Biochemist: The target is a polymerase beta nucleotidyltransferase domain-containing protein from Synechococcales, and the binder is a nanobody, each numbered sequentially along its chain.

Target: MGADAIRTVPERWTTPRPLDASPALGPGLNPASLEAGLRRLAGRDDVQALVVFGSRASGRAQHHSDLDLLVIARQADLPPERELPLWQELRTALGDVGVPVDLLVYGRQDAAKLAGSRWHVLGHAARSGRMLYVAE

Starting nanobody: QVQLVESGGGLVQPGGSLRLSCVDSRSIYRYPQSNWYRQAPGKERELVAALLTADSANYADSVKGRFTISRDNAKNTVYLQMRDLKPEDTAVYYCNLLAVIPRGDDPWGQGTQVTVSS

Predicted starting complex, target first:
Amino acid sequence: MGADAIRTVPERWTTPRPLDASPALGPGLNPASLEAGLRRLAGRDDVQALVVFGSRASGRAQHHSDLDLLVIARQADLPPERELPLWQELRTALGDVGVPVDLLVYGRQDAAKLAGSRWHVLGHAARSGRMLYVAE
Amino acid sequence: QVQLVESGGGLVQPGGSLRLSCVDSRSIYRYPQSNWYRQAPGKERELVAALLTADSANYADSVKGRFTISRDNAKNTVYLQMRDLKPEDTAVYYCNLLAVIPRGDDPWGQGTQVTVSS
Repeated sequence: MGADAIRTVPERWTTPRPLDASPALGPGLNPASLEAGLRRLAGRDDVQALVVFGSRASGRAQHHSDLDLLVIARQADLPPERELPLWQELRTALGDVGVPVDLLVYGRQDAAKLAGSRWHVLGHAARSGRMLYVAE
Repeated sequence: QVQLVESGGGLVQPGGSLRLSCVDSRSIYRYPQSNWYRQAPGKERELVAALLTADSANYADSVKGRFTISRDNAKNTVYLQMRDLKPEDTAVYYCNLLAVIPRGDDPWGQGTQVTVSS
């Protein structure tokens, strides 16, 4: 439990931000499908934040680049039995956006524990990601 | 039980090169992070390279500038290109496509032995 048990959730994940439903994320995406998918995700009661990371956040995306998307769930810690069902619900809600999607889903405290790590993709998303939405 | 197959290890002289491969034919989900670990005799397993996105990687200081991690999504294969090998790189090398948070029961493959000796 140590010091990690008292780690606070990063401010950028709790400071409300209206959905950027038409983000400029580079070529290859279907804009109408992406907007509809993002609105479906942001409309869910169990979503705290939506973060794009990787090449589409850094402006280096090519036509075939994946969409790297992190969803931070409102639930503090996702139990293992909840992880896959939630992932499937969110992947379905996002829909087909024209490219493959690398979807990450974490509870708020689980994500906070990893936000500082240089060895975890969630730390990369925290440092270099683009916030699309933070719920009230 | 074993979900990953590592290959490409061998015996090499100091200064030599090897390219390790890792195939996971059973993954039904995309995993944005791929890792290589190594374990030398009598030492704990250590993370030496992590591919955090298609074009963002991190390395242990001891291998930085000498090792390169990459992934070919079409072949579902992760690579570790090792250059300028040193005796201290001698270890069994393991890949992992699920190194998010250790959960205790994640199985390891057999790994691939790299031996660097003069």

How does the starting design sit?

Structural biologist: Every structure and binding outcome here is computed, not measured. In CDR1, R30 forms salt bridges with target D66 and D102, P32 rests on target D102 and L104, and Q33 hydrogen-bonds to the target backbone at W119 and V121. In CDR2, L52 lies against target H120, V121 and H124, T53 against target F53, G54 and H124, and D55 pairs with target R60. Binder L47, A50 and N58 gather around target W119.

Biochemist: What does T53Q do to the interaction, given that the threonine sits against target F53, G54 and H124?

Structural biologist: It is predicted to loosen it. The glutamine keeps target F53 and hydrogen-bonds to D68, but leaves G54 and H124. A longer side chain probably fits this spot less snugly.

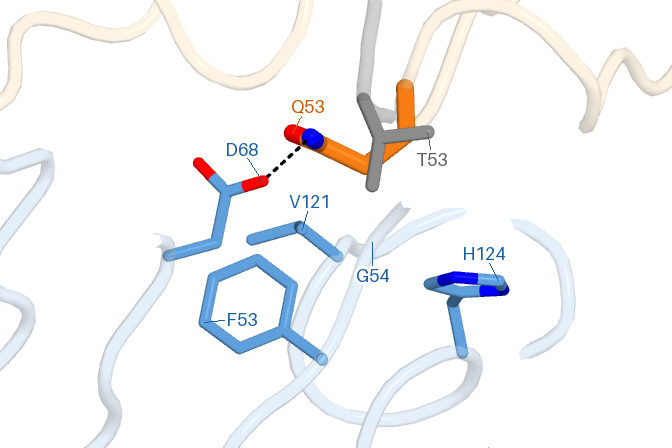
T53Q near target F53, G54, D68 and H124, with the old side chain gray, the new one orange and target residues blue. Dashes in these pictures mark polar contacts in a single prediction; the discussion ignores those that don't recur across predictions.

Biochemist: T53Y changes the same threonine, together with N58D, whose asparagine hydrogen-bonds to target R118 and lies against W119. How does recognition change?

Structural biologist: It worsens in the model. The tyrosine only grazes target D68, and the aspartate forms a salt bridge with R118 but leaves W119. Lost packing at either position could be responsible.

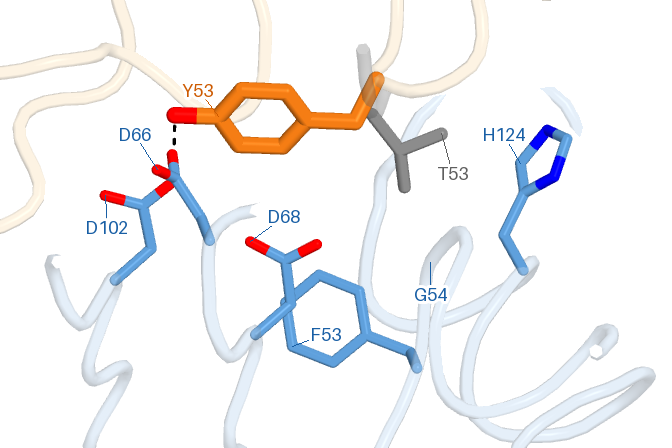
T53Y beside target F53, G54, D68 and H124.

Biochemist: Take Y29K, D55L and Y59S. The aspartate pairs with target R60, Y29 has no lasting contact, and Y59 brushes target R118 and W119. Which binds more tightly, mutant or baseline?

Structural biologist: The baseline, by prediction. The leucine lies against target S55 and R60, while the other two replacements add no contact. Losing the salt bridge is a plausible cost, though it isn't isolated.

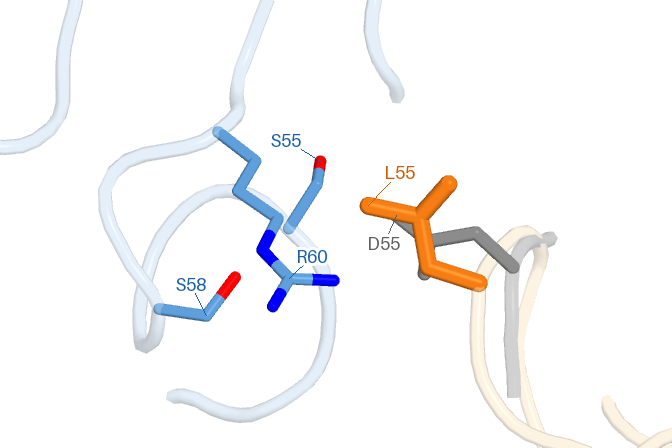
D55L with target S55, S58 and R60.

Biochemist: Could D55L give a tighter hold alongside Y59R and V100L? That CDR3 valine has no settled contact.

Structural biologist: No, a looser hold is expected. L100 reaches target D102, and R59 still only skims target R118 and W119. Both D55L mutants give up the charge pair with target R60, which suggests that an acid is useful there.

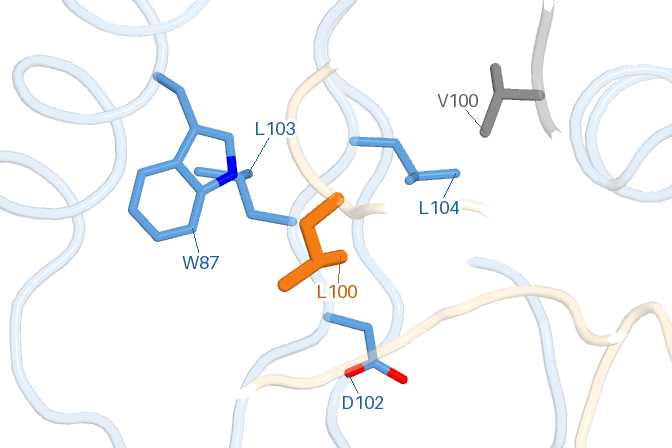
V100L near target W87, D102 and L104, with the old binder laid onto the new pose.

Biochemist: P32 rests on target D102 and L104, and Q33 bonds to the target backbone at W119 and V121. What do P32K and Q33Y do to the interaction?

Structural biologist: Nothing notable; predicted binding holds, although the pose shifts. K32 pairs with target D66, and Y33 hydrogen-bonds to target D68 and D102. Binder R30 trades its two aspartate partners for target E83. Gains and losses seem to cancel, and the starting design stays the baseline.

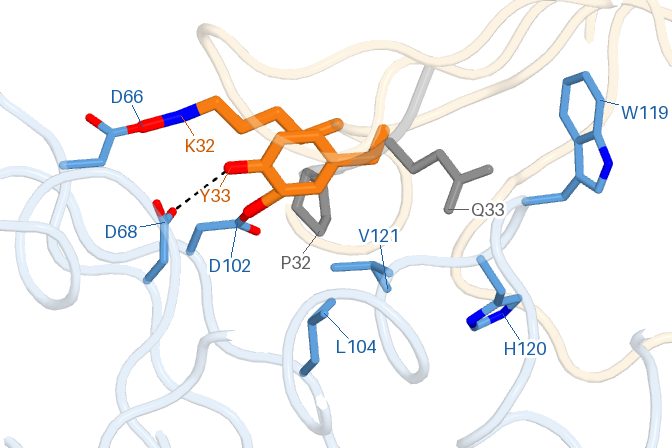
Q33Y and P32K among target D66, D68, D102, W119 and V121.

Biochemist: N58V replaces the asparagine on target R118 and W119, and D106S a CDR3 residue with no regular contact. How does recognition respond?

Structural biologist: Predicted recognition improves, and this becomes the baseline. The valine gives up the hydrogen bonds but keeps both neighbours, and binder A60 joins in against target W119. Nonpolar packing may suit the tryptophan and the arginine's stem. S106 makes no steady contact, but removing an acid could also matter.

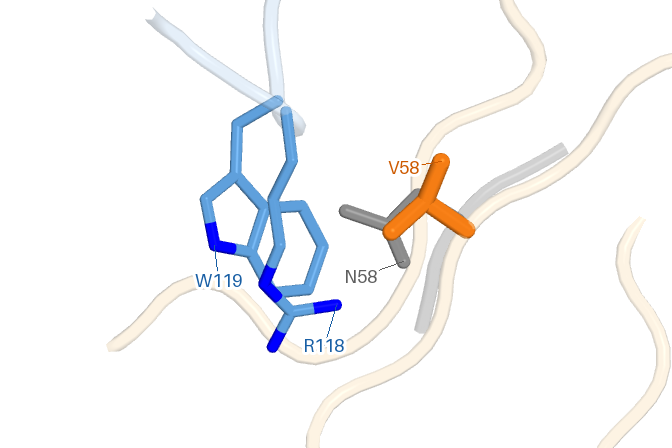
N58V beside target R118 and W119.

Biochemist: Y29F removes the hydroxyl from a CDR1 tyrosine with no lasting target contact. Which binds more tightly, this mutant or the baseline?

Structural biologist: The mutant, in the prediction, so Y29F is carried forward. The phenylalanine has no steady contact here either, so the contacts don't explain the gain.

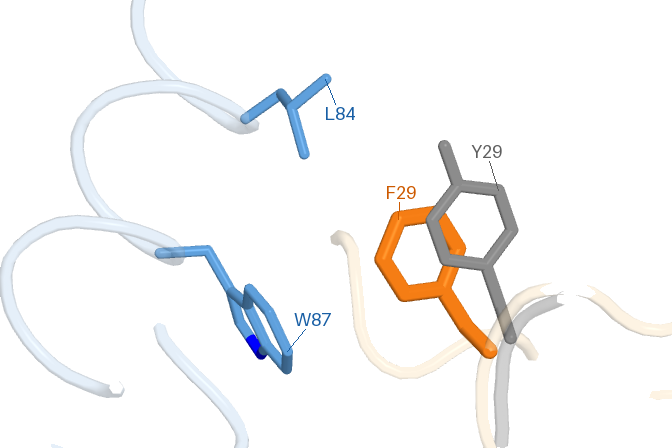
Y29F with target L84 and W87.

Biochemist: R30 pairs with target D66 and D102. In this baseline, binder I101 lies against target E83 and L84, and binder P102 against target E83 and Y106. Could R30K, I101A and P102V tighten the hold?

Structural biologist: No, the modelled hold is much looser. All three new side chains only brush the target. Lysine keeps the charge but neither salt bridge, perhaps because it lacks arginine's broad guanidinium group. CDR3 loses packing too, so the blame can't be assigned.

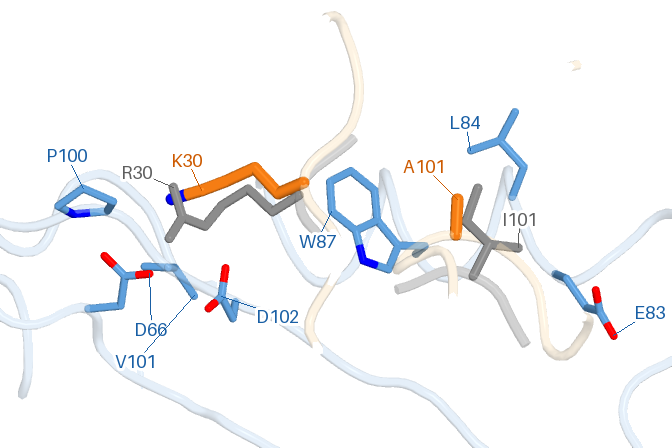
R30K and I101A with target D66, E83, L84 and D102.

Biochemist: L98 grazes target H120 and V121, and V100 now sits against target W87 and L104. What do L98K and V100T do to the interaction?

Structural biologist: They loosen it, by prediction. The threonine keeps that packing, hydrogen-bonds to target W87 and pairs its backbone with target V105. The lysine finds no stable partner, which makes it the likelier liability.

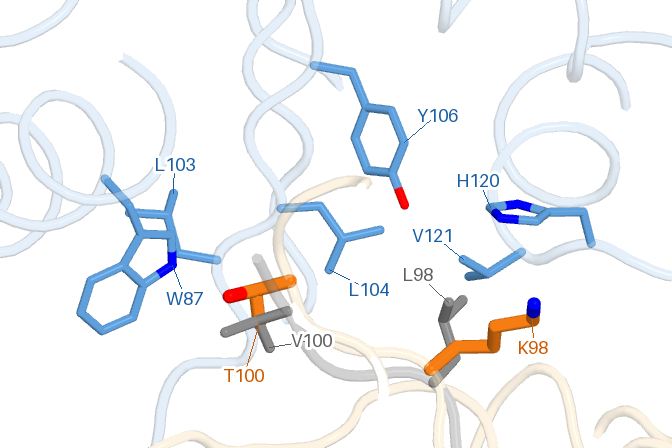
V100T and L98K near target W87, L104, H120 and V121.

Biochemist: How do P32H, T53V and L98S alter recognition? The proline touches target L104, the threonine F53, G54 and H124, and the leucine just reaches H120 and V121.

Structural biologist: Computed recognition worsens sharply, and the nanobody adopts a different pose. H32 meets target H120, V53 moves to target E83 and Y106, and S98 bonds to target D102. With everything rearranged, no single cause stands out.

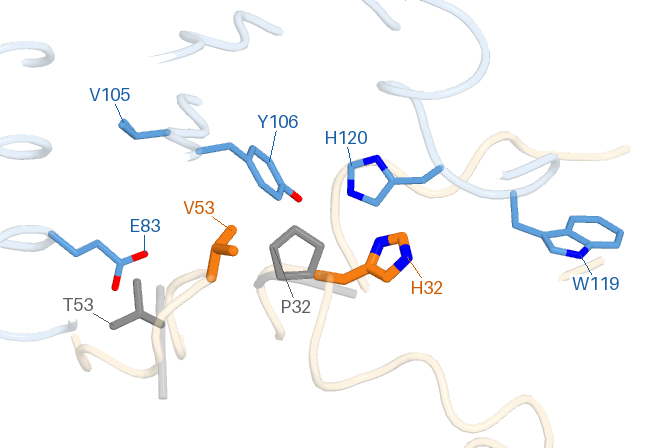
T53V and P32H near target E83, Y106 and H120, with the old binder laid onto the new pose.

Biochemist: Now L98K alone, replacing that light contact with target H120 and V121. Does the mutant or the baseline bind more tightly?

Structural biologist: The baseline is predicted to, by a wide margin. The lysine lies against target H120 but forms no salt bridge. An unpaired charge may be costly here, or the leucine may support the nanobody's own loop. The milder loss with V100T hints that the threonine partly compensates.

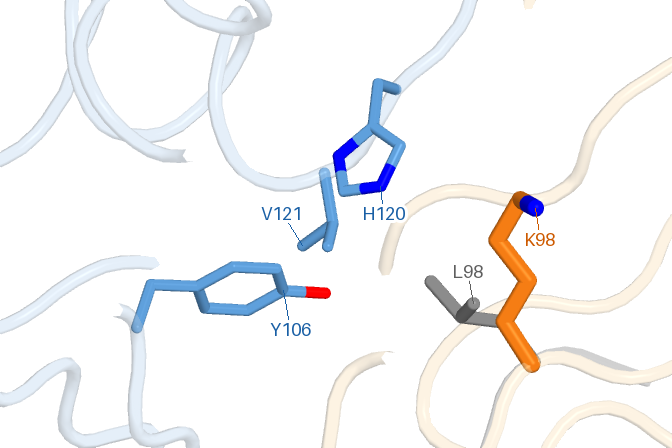
L98K with target Y106, H120 and V121.

Biochemist: Could R30H, Q33V and P102R strengthen the hold? The old residues engage the target's D66 and D102, its W119 and V121 backbone, and its E83 and Y106, respectively.

Structural biologist: No, a far looser hold is predicted, and no reliable pose emerges. There are no new contacts to interpret, though changing three anchors together may leave too little to orient the nanobody.

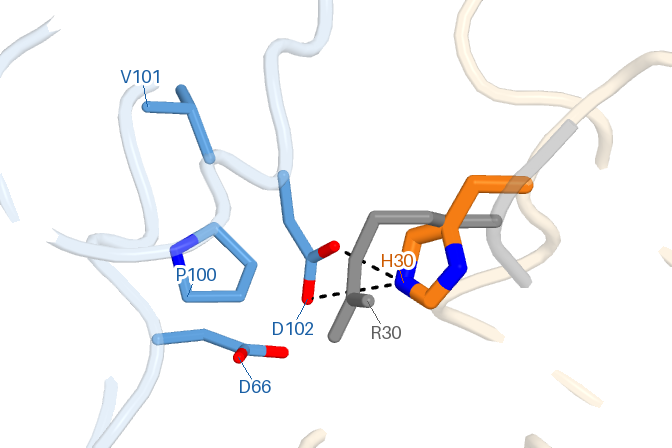
R30H with target D66, P100, V101 and D102.

Biochemist: R30M and P102K revisit two of those positions, with S56H replacing a serine that skims target H124. What happens to the interaction?

Structural biologist: It loosens in the model. H56 lies against target H124 and K102 pairs with target D110, but M30 can only rest on target D102. Binder R103 also loses a salt bridge with target E83. The new charge pair apparently doesn't repay those lost.

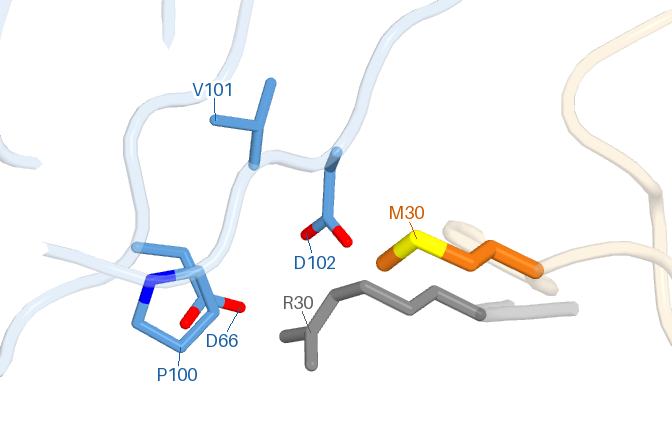
R30M with target D66, P100, V101 and D102.

Biochemist: How is recognition affected by Q33L and D55N, at the residues bonding to the target's W119 and V121 backbone and to its R60?

Structural biologist: Predicted recognition is far worse, with no dependable pose. Leucine's side chain cannot hydrogen-bond and asparagine has no charge, so two polar anchors are probably compromised at once.

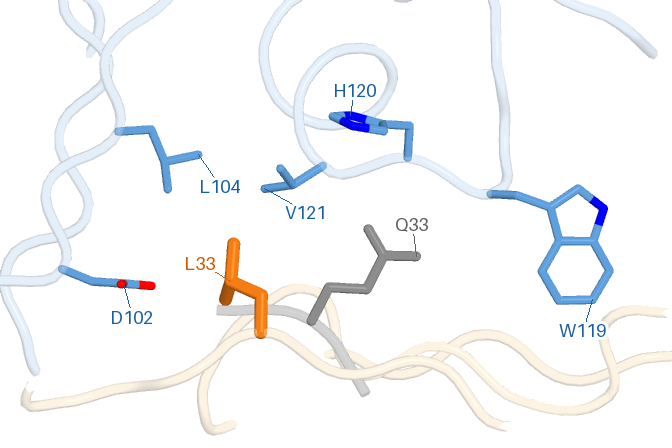
Q33L near target W119, H120 and V121.

Biochemist: T53N alone changes the threonine on target F53, G54 and H124. Which binds more tightly, mutant or baseline?

Structural biologist: The baseline is expected to, by far. The asparagine hydrogen-bonds to target H124 but leaves F53 and G54. Every replacement here loses contact with target G54, suggesting that threonine's close fit matters more than an added hydrogen bond.

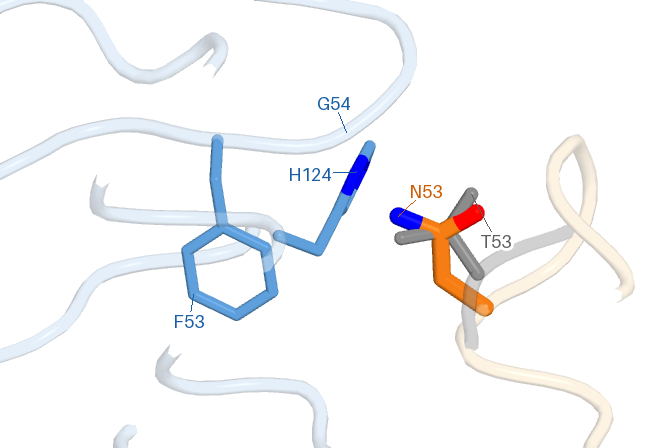
T53N beside target F53, G54 and H124.

Biochemist: D55 pairs with target R60, S56 grazes target H124, and V100 lies against target W87 and L104. Could D55E, S56V and V100G give a tighter hold?

Structural biologist: Yes, the predicted hold is tighter, and this becomes the baseline. The glutamate keeps the salt bridge and adds target S55, while V56 still only grazes target H124. G100 forms a backbone hydrogen bond with target V105. Dropping the side chain may let CDR3 approach that strand, although threonine makes the bond too, and none of the three replacements is isolated.

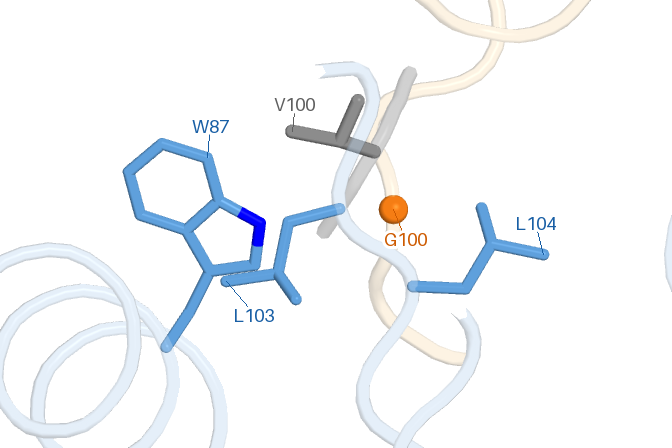
V100G near target W87, L103 and L104.

Biochemist: What do E55Y and V58W do to the interaction? The glutamate contacts target S55 and R60, and the valine target R118 and W119.

Structural biologist: They loosen it greatly in the prediction, leaving no trustworthy pose. Tyrosine removes the charge facing target R60, and tryptophan may be too bulky beside target W119. Either could be responsible.

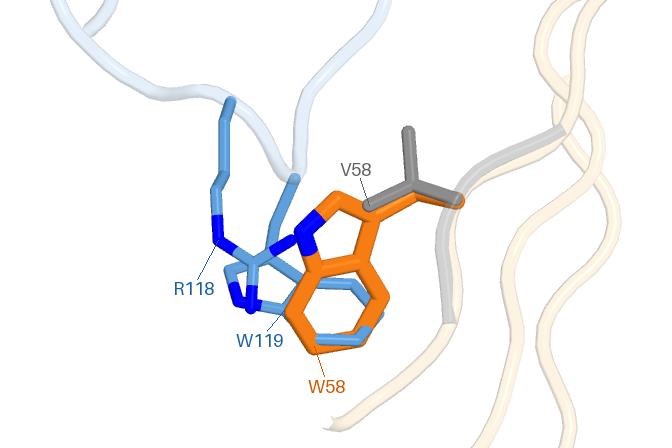
V58W by target R118 and W119, with the mutant laid onto the earlier design's pose.

Biochemist: Which design is best overall?

Structural biologist: The one carrying Y29F, D55E, S56V, N58V, V100G and D106S. It is predicted to bind far better than the start, with a confidently modelled interface in which F29 now rests on target L84.

Final nanobody: QVQLVESGGGLVQPGGSLRLSCVDSRSIFRYPQSNWYRQAPGKERELVAALLTAEVAVYADSVKGRFTISRDNAKNTVYLQMRDLKPEDTAVYYCNLLAGIPRGDSPWGQGTQVTVSS

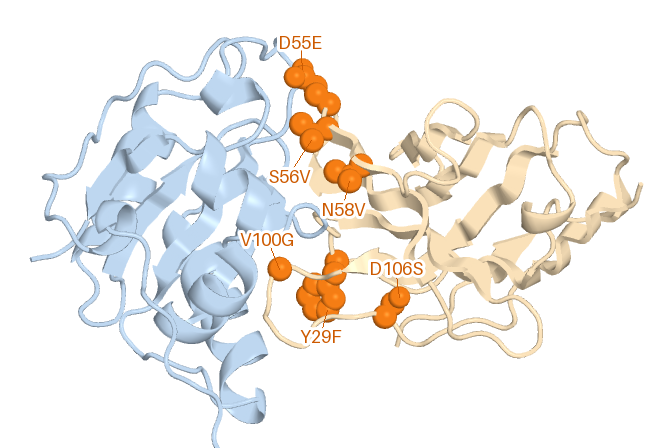
The whole final complex, with the target pale blue, the binder pale orange and side chains that differ from the start as orange spheres.

Biochemist: So what does this target want from a binder?

Structural biologist: The predictions favor two charged anchors: arginine at binder position 30 for target D66 and D102, and an acid at 55 for target R60. They favor threonine at 53 against target F53 and G54, glutamine at 33 for the target backbone at W119 and V121, and phenylalanine over tyrosine at 29. Compact nonpolar side chains at 47, 50 and 58 surround target W119, with leucine at 52 on target H120 and V121. In CDR3, glycine at 100 pairs with target V105, while I101, P102 and R103 gather around target E83.

They disfavor lysine at 98 and longer or bulkier residues at 53. Replacing R30, neutralizing 55, putting an aliphatic residue at 33 or tryptophan at 58 also looks risky, though that evidence comes only from combined replacements.